Student: The target is a barstar (barnase inhibitor) domain-containing protein from an unclassified Olsenella, possibly just one domain of it: MKKVELRESALGGPEELHALLARELGFPTYYGGNLSALADCLEELAAPTRITLEQDGSRRGDGSWFDRARAVIERSGIQNPTLEVVIHA

The starting binder is a nanobody, numbered sequentially rather than by an antibody scheme: QVQLQESGGGLVQAGGSLRLSCAASEHNDSIILTGWFRQAPGKEREFVAAITRNGRITYYADSVKGRFTISRDNAKRTQYLQMSSLKPEDTAVYYCAAKYSILGYDSPESYDYWGQGTQVTVSS

Structure prediction before any mutation:
Amino acid sequence: MKKVELRESALGGPEELHALLARELGFPTYYGGNLSALADCLEELAAPTRITLEQDGSRRGDGSWFDRARAVIERSGIQNPTLEVVIHA
Amino acid sequence: QVQLQESGGGLVQAGGSLRLSCAASEHNDSIILTGWFRQAPGKEREFVAAITRNGRITYYADSVKGRFTISRDNAKRTQYLQMSSLKPEDTAVYYCAAKYSILGYDSPESYDYWGQGTQVTVSS
């Protein structure tokens, strides 16, 4: 099983999130680093994968870049049975 | 219509374990998320954990990370909260809850169905 941990407090922005996921999950070298590309790659994962999201202790549910990425990851976990999503709030 | 019934609460020493169960009275395909909240005397109800109907997405409060595990058995219409490494701070009434969407998974006011609660007491 591949395991990846995304810590909101440790990521400086969406570029770091996309780079981390592409590296750890082996996305293609042409990966575009946007939410549509992320959804496509996550929905095509064939190996058992767990993504754990660690959110900061403060609530920021105002549509921040991390919240938008989380929404994509959650949707992909619903649609791809090889993907497990764990969210620590 | 849907009624939730908690069980498994009790008195346990610090460091101990308990397993809470939440059984639903009937099947409801529209319920997408089920979870647990807890409330200590004089405090607001706080989120503990939640799980989607298909079991693929789990949510945990930071305070229970690594100690509690939520699971479900859809054939029995039951979800479980396995609590380990219990601390006196975990003492509370634990409520099972259910809702139609994952949005607001940690907001008690967004949940549509609630159980009656089960007392968990962790002695030092």
């Amino acid at each position: 099983m591949k395991k990846v941990e995304l810590r909101e407090s440790a990521l400086g922005g969406p570029e770091e999130l996309h780079a981390l996921l592409a590296r750890e999950l082996g996305f293609p070298t042409y990966y575009g680093g946007n939410l549509s590309a992320l959804a496509d790659c996550l929905e095509e994962l064939a190996a058992p994968t767990r993504i754990t999201l660690e959110q900061d202790g403060s609530r920021r549910g105002d549509g921040s870049w991390f919240d938008r990425a989380r929404a994509v990851i959650e949707r992909s976990g619903i649609q791809n049975p090889t993907l497990e999503v764990v969210i620590h709030a | 219509q849907v009624q939730l019934q908690e069980s498994g609460g009790g008195l346990v020493q610090a460091g101990g374990s308990l397993r809470l169960s939440c059984a639903a009275s009937e099947h409801n395909d529209s319920i997408i998320l089920t979870g647990w909240f807890r409330q200590a005397p004089g405090k607001e109800r706080e989120f503990v954990a939640a799980i989607t109907r298909n079991g693929r997405i789990t949510y945990y409060a930071d305070s229970v990370k690594g100690r509690f595990t939520i699971s479900r058995d859809n054939a029995k219409r039951t979800q479980y909260l396995q609590m380990s490494s219990l601390k006196p701070e975990d003492t509370a009434v634990y409520y099972c809850a259910a809702k139609y969407s994952i949005l607001g998974y940690d907001s008690p006011e967004s949940y549509d169905y609630w159980g009656q609660g089960t007392q968990v007491t962790v002695s030092s």

How does it sit on the target?

Tutor: It has no reliable placement, so its contacts are unknown. All structures and outcomes here are predictions, with no measurements behind them. Each trial alters the best binder so far, which we call the reference.

Student: Do valine in place of Asn54 and aspartate in place of Tyr59, both in CDR2, make a better or worse binder?

Tutor: A worse one, by prediction. The variant also lacks a dependable pose, so contacts cannot explain why.

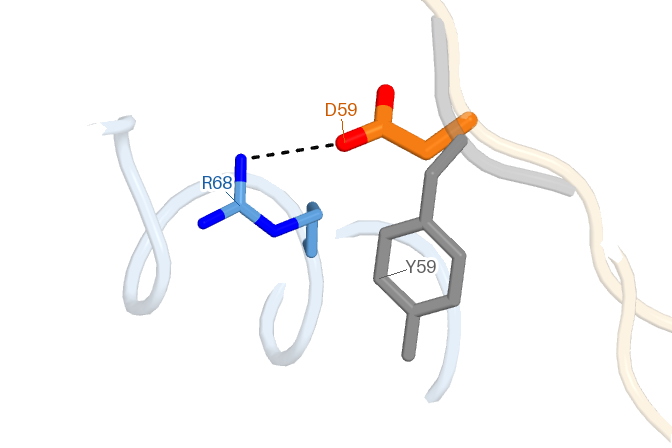
Aspartate in place of Tyr59 near target Arg68, with the old binder laid onto the new pose, the old side chain gray, the new orange and the target blue. Only one of the repeated predictions is pictured each time, with dashes for its possible hydrogen bonds; only those that persist from model to model count as bonds in the text.

Student: Suppose the reference acquires glycine in place of Arg56 in CDR2 and alanine in place of Asp112 in CDR3. Which way would binding move?

Tutor: Downward, the prediction says. Two charged side chains are gone, and the placement remains uncertain.

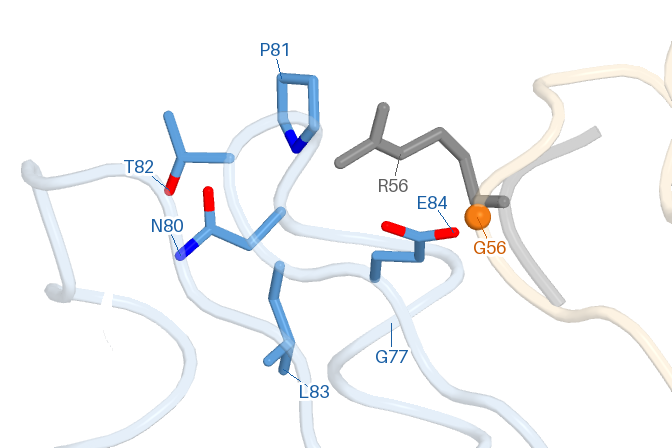
Glycine in place of Arg56, with target Gly77, Pro81 and Glu84.

Student: Is the variant with arginine in place of Tyr105, in CDR3, a weaker or stronger partner?

Tutor: Weaker, as modelled. Trading the aromatic ring for a positive charge yields no trustworthy interface to interpret.

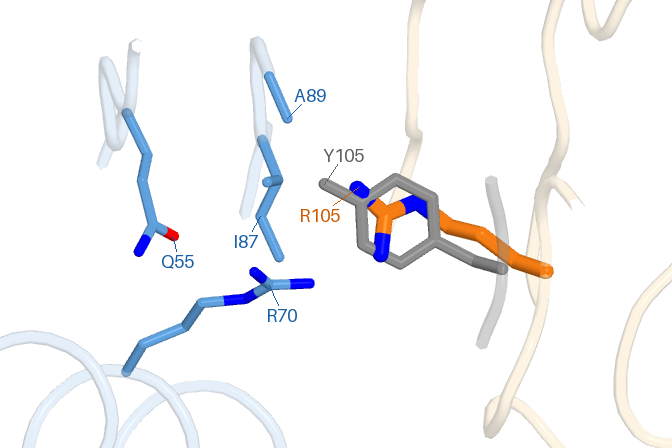
Arginine in place of Tyr105, with target Arg70, Ile87 and Ala89.

Student: True or false: aspartate in place of Tyr59 with asparagine in place of Tyr105 weakens binding.

Tutor: True, predicted binding weakens. Two rings give way to small polar groups, but without a settled pose the cause is unclear.

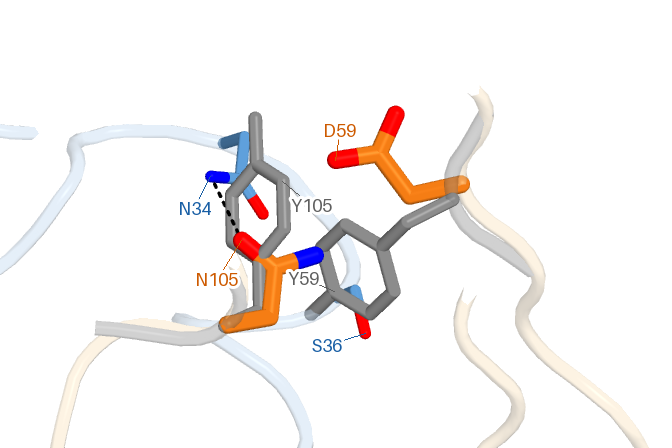
Aspartate in place of Tyr59 and asparagine in place of Tyr105, with target Asn34 and Ser36, the old binder laid onto the new pose.

Student: Tell me whether isoleucine in place of Arg56 and tyrosine in place of Thr58, both in CDR2, leave binding better or worse.

Tutor: Worse, as computed, and the placement is still unresolved. The starting design remains the reference.

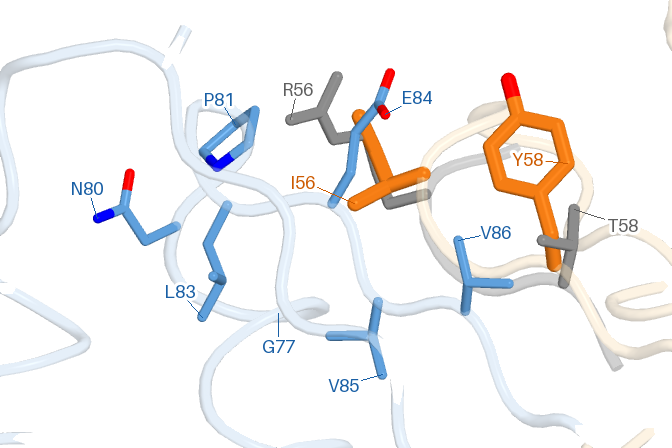
Isoleucine in place of Arg56 and tyrosine in place of Thr58, with target Pro81, Glu84 and Val86.

Student: Could you assess lysine in place of Thr58 together with histidine in place of CDR3's Asp106?

Tutor: A better binder is predicted, and it becomes the reference. It has a credible pose, with Lys58 forming a salt bridge to target Glu84 and backbone hydrogen bonds to target Val85 and Ile87, much as neighbouring strands pair. His106 makes no lasting contact, though this trial cannot separate the two substitutions.

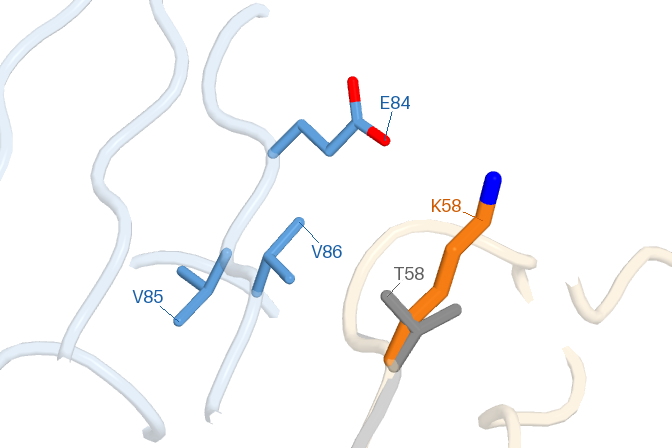
Lysine in place of Thr58, with target Glu84, Val85 and Val86.

Student: Ile57 in CDR2 rests against target Glu74, Gly77, Ile78 and Val85. Where would binding go with valine in its place?

Tutor: Upward in the prediction, so valine is kept. It touches just Gly77 and Val85, and binder Arg56 loses its hydrogen bonds to the backbone of target Gly77 and Ile78. Those losses don't explain a gain, but perhaps a smaller side chain fits more easily between the target's helix and strand.

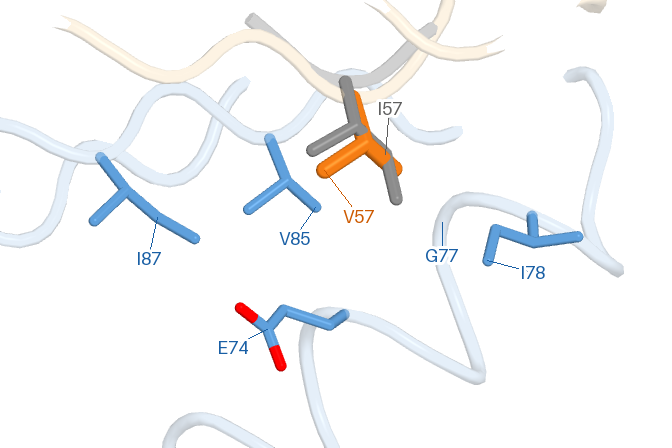
Valine in place of Ile57, with target Glu74, Gly77, Ile78 and Val85.

Student: Thr52 in CDR2 grazes target Ile78, while Tyr105 brushes target Arg70, Ile87 and Ala89. With serine in place of Thr52 and aspartate in place of Tyr105, is the binder weaker or stronger?

Tutor: Apparently neither; computed binding is comparable, and the reference stays. Neither new residue holds a contact, although binder Asn54 gains a hydrogen bond to the backbone of target Gly77. The lost glancing contacts may matter little.

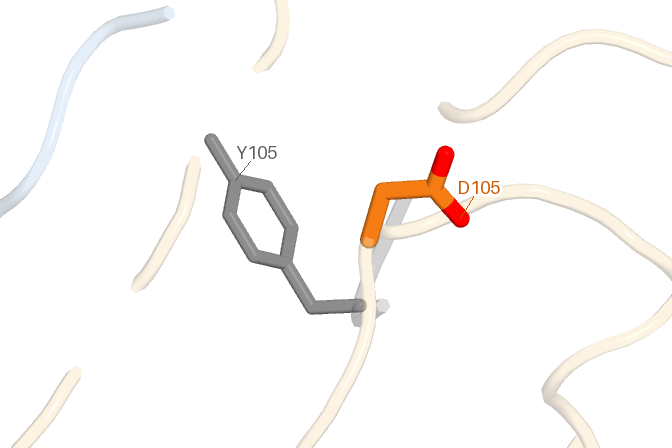
Aspartate in place of Tyr105, the old binder laid onto the new pose, with no target residue near enough to draw.

Student: Val57 touches target Gly77 and Val85, while Tyr59 lies against target Glu74 and Ile87 and hydrogen-bonds to that glutamate. True or false: alanine in place of Val57 with phenylalanine in place of Tyr59 weakens binding.

Tutor: True, it is predicted to be far weaker, with no reliable pose. Alanine offers less packing surface and phenylalanine lacks the hydrogen-bonding hydroxyl, so either loss could be responsible.

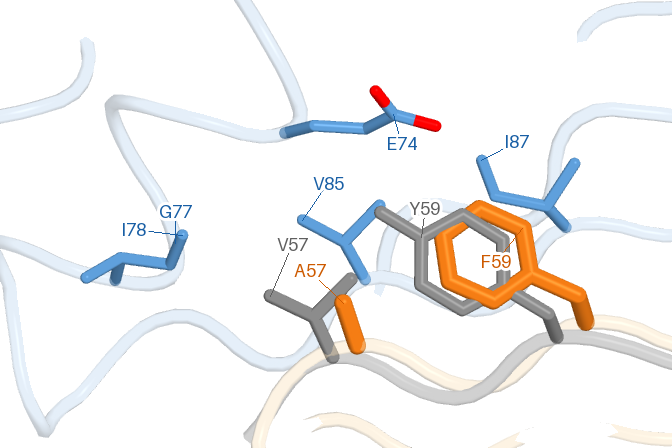
Alanine in place of Val57 and phenylalanine in place of Tyr59, with target Glu74, Gly77, Val85 and Ile87.

Student: Does leucine in place of Val57 alone, at that spot against target Gly77 and Val85, leave binding better or worse?

Tutor: Far worse, as modelled. Leucine reaches target Glu74, Ile78 and Val85 but leaves Gly77. Being hydrophobic seems insufficient here. Valine is shorter and branches at its beta carbon, which favors an extended backbone and may suit the strand pairing.

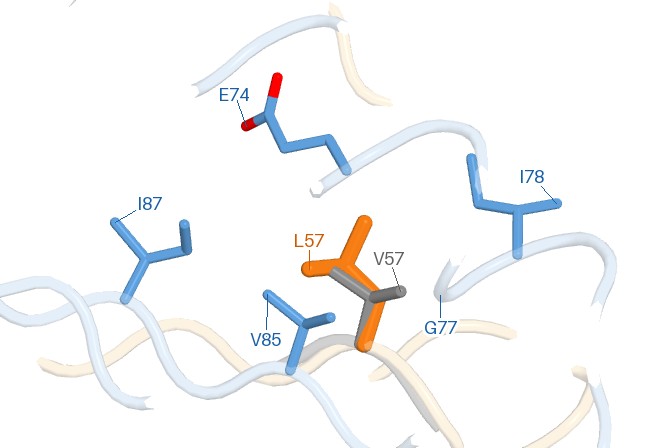
Leucine in place of Val57, with target Glu74, Gly77, Ile78 and Val85.

Student: Arg56 leans on target Pro81 and shares a backbone hydrogen bond with target Val85. Do proline in place of Arg56 and tyrosine in place of neighbouring Val57 make a better or worse binder?

Tutor: A much worse one is predicted, and its placement becomes uncertain. Proline restricts the backbone and has no amide hydrogen, while tyrosine may be too bulky for valine's space.

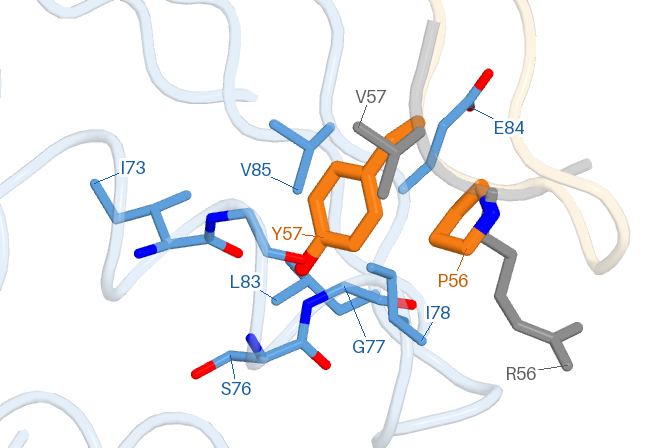
Proline in place of Arg56 and tyrosine in place of Val57, laid onto the earlier pose beside target Glu74, Gly77, Ile78 and Val85.

Student: Imagine isoleucine in place of Thr52, which skims target Ile78, plus tyrosine in place of Arg56 and glycine in place of Val57, both beside target Val85. Which way does binding move?

Tutor: Sharply downward in the prediction, leaving no convincing pose. Glycine removes valine's packing and loosens the backbone, a plausible cause, but the other substitutions may contribute.

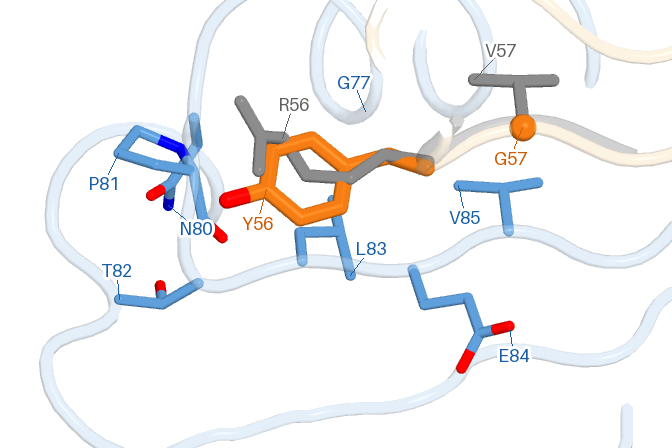
Tyrosine in place of Arg56 and glycine in place of Val57, laid onto the earlier pose beside target Gly77, Pro81 and Val85.

Student: Take lysine in place of Arg56, against target Pro81, and phenylalanine in place of Tyr105, lightly touching target Arg70, Ile87 and Ala89. Weaker or stronger?

Tutor: Stronger, as computed, and both are carried forward. Lys56 keeps the Pro81 packing and the backbone bond to target Val85, and adds a hydrogen bond to Pro81's backbone. Binder Asn54 gains one to the backbone of target Gly77, while Phe105 only brushes Arg70 and Ala89. The added bonds may explain the gain, though neither substitution is isolated.

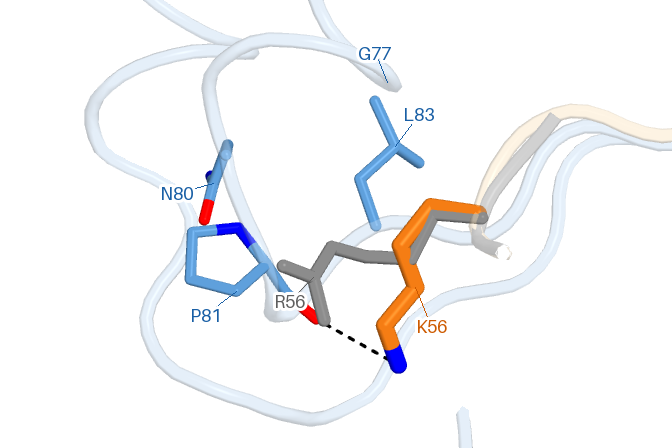
Lysine in place of Arg56, with target Gly77, Asn80, Pro81 and Leu83.

Student: Lys56 now holds target Pro81, and Tyr59 holds target Glu74 and Ile87. True or false: tyrosine in place of Lys56 with asparagine in place of Tyr59 weakens binding.

Tutor: True, predicted binding falls steeply and the pose is no longer dependable. Tyrosine may not reproduce lysine's hydrogen bond, and asparagine probably lacks the reach and surface of the ring it replaces.

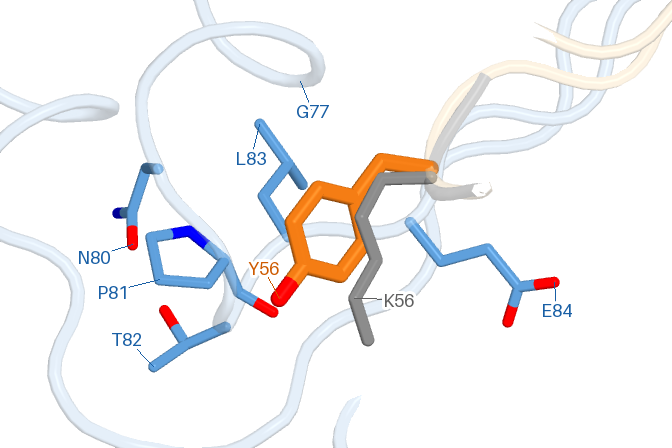
Tyrosine in place of Lys56, laid onto the earlier pose beside target Gly77, Pro81 and Glu84.

Student: Thr52 now rests on target Ile78, while CDR3's Leu103 and His106 have no steady partners. Is binding better or worse with serine in place of Thr52, glutamate in place of Leu103 and aspartate in place of His106?

Tutor: Better, by prediction, and all three enter the reference. The restored Asp106 forms a salt bridge with target Arg60. Ser52 only grazes Ile78, binder Ile102 loses its contact there, and Glu103 engages nothing consistently. The charge pair is a plausible contributor, but cannot take sole credit.

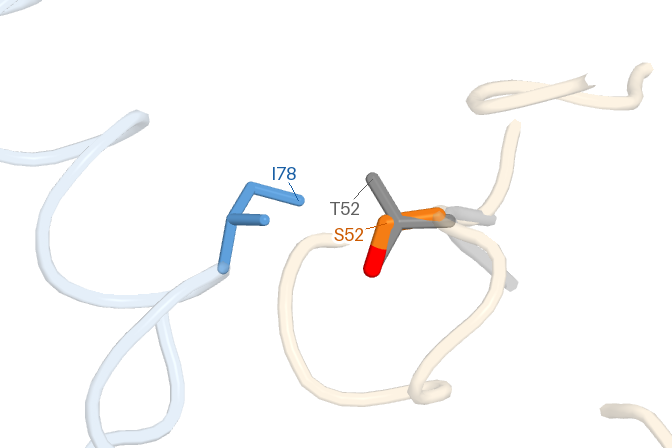
Serine in place of Thr52, with target Ile78.

Student: Asn54 hydrogen-bonds to the backbone of target Gly77 and Ile78, Lys58 pairs with target Glu84, and Phe105 skims target Arg60, Arg70 and Ala89. How would you assess aspartate in place of both Asn54 and Lys58, with serine in place of Phe105?

Tutor: A far worse binder is predicted, without a clear placement. Asp58 could repel Glu84, and the Asp54 side chain cannot donate hydrogen bonds to backbone carbonyls as asparagine can.

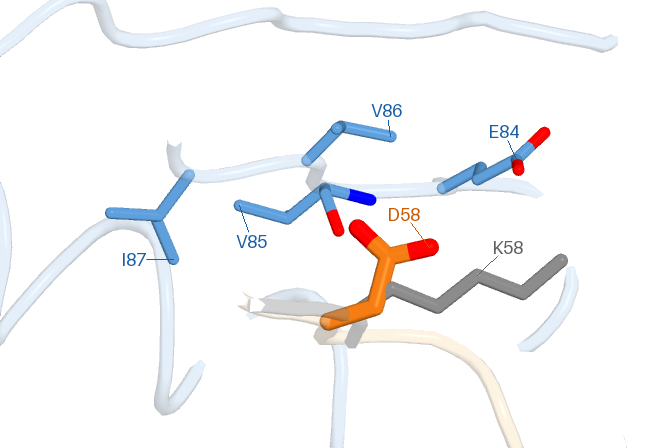
Aspartate in place of Lys58, laid onto the earlier pose beside target Glu84, Val85, Val86 and Ile87.

Student: Val57 now nestles against target Glu74, Gly77, Ile78 and Val85. If isoleucine takes its place, where does binding go?

Tutor: Downward, as modelled. Isoleucine touches the same residues, so the contacts alone don't explain it. It shares valine's beta branching but is larger, which could be why it costs something, though less than leucine does.

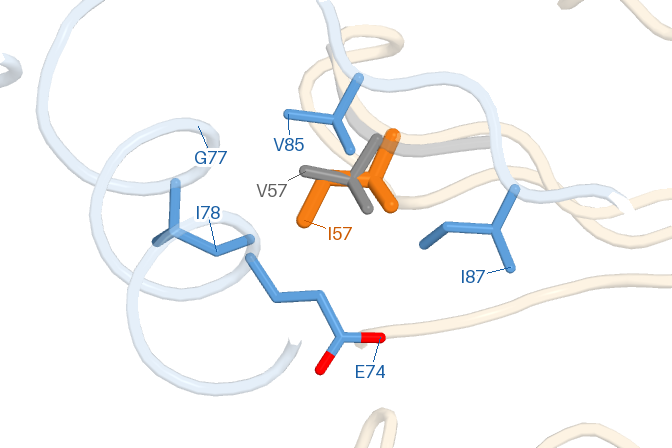
Isoleucine in place of Val57, with target Glu74, Gly77, Ile78 and Val85.

Student: Consider valine in place of Asn54, which bonds to the target helix backbone, and glutamate in place of Phe105, which grazes target Arg60, Arg70 and Ala89. Is that a weaker or stronger partner?

Tutor: Much weaker, the prediction suggests. Glu105 gains a salt bridge with target Arg70, but Val54 has no stable contact, and binder Ile102 shifts from target Glu74 to Ile78. Losing asparagine's hydrogen bonds may outweigh the new charge pair.

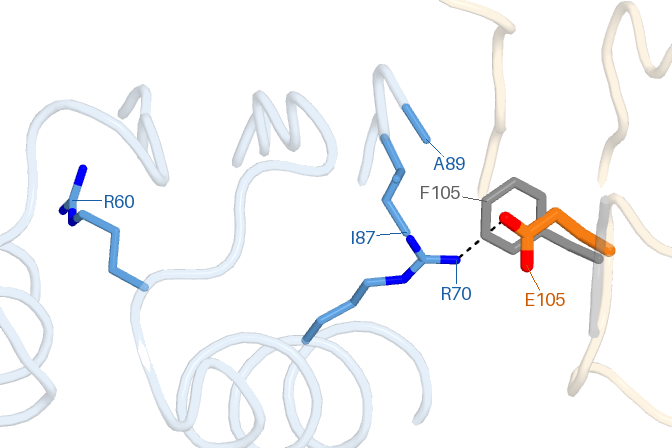
Glutamate in place of Phe105, with target Arg60, Arg70, Ile87 and Ala89.

Student: Lys58 has its salt bridge to target Glu84 and backbone bonds to target Val85 and Ile87. True or false: threonine in place of Lys58 weakens binding.

Tutor: False; predicted binding barely shifts, and the reference keeps lysine. Thr58 loses the salt bridge but retains the backbone bonds, while binder Ile102 takes over from Val57 in touching target Ile78. In this setting, backbone pairing seems to matter more than the charge.

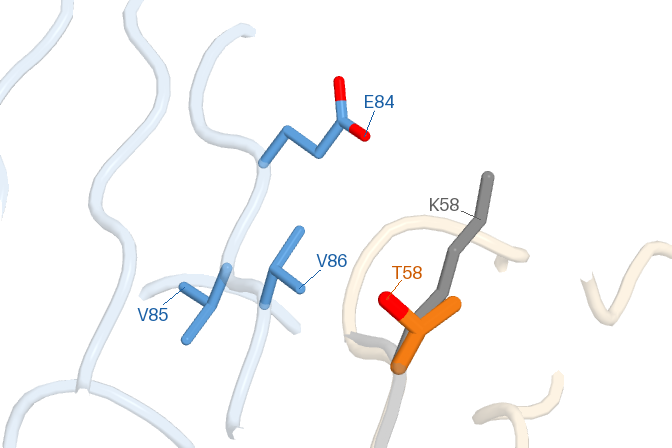
Threonine in place of Lys58, with target Glu84, Val85 and Val86.

Student: Which design is best overall?

Tutor: The one carrying Ser52, Lys56, Val57, Lys58, Glu103 and Phe105. It is predicted to bind far better than the start, with a confidently modelled interface: QVQLQESGGGLVQAGGSLRLSCAASEHNDSIILTGWFRQAPGKEREFVAAISRNGKVKYYADSVKGRFTISRDNAKRTQYLQMSSLKPEDTAVYYCAAKYSIEGFDSPESYDYWGQGTQVTVSS

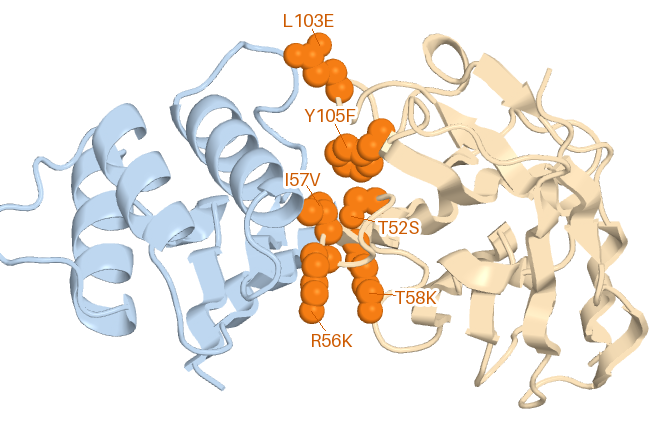
The whole final complex, with the target pale blue, the binder pale orange and side chains that differ from the start as orange spheres.

Student: So what does this target want from a binder?

Tutor: The predictions favor a CDR2 that pairs with the target's strand while packing against the adjacent helix. Binder Lys56 and Lys58, followed by framework Tyr60 and Asp62, make backbone bonds along target Val85, Ile87 and Ala89. The clearest side-chain preference is compact, beta-branched valine at binder position 57. Combined substitutions also suggest a hydrogen-bond donor at 54 for the helix backbone, lysine at 56 for target Pro81, and tyrosine at 59 for target Glu74 and Ile87. Position 58 accepts lysine or threonine.

Around that core, binder Tyr60 lies on target Val86 and His88, and binder Ile102 on target Glu74. Binder Lys65 and Asp106 form salt bridges with target Glu54 and Arg60 respectively, though no trial isolates these outer contacts.

The predictions argue against leucine or isoleucine at 57. Less certainly, since these come in combinations, they disfavor tiny or aromatic residues there, proline or tyrosine at 56, negative charge at 58, and giving up Asn54 or Tyr59.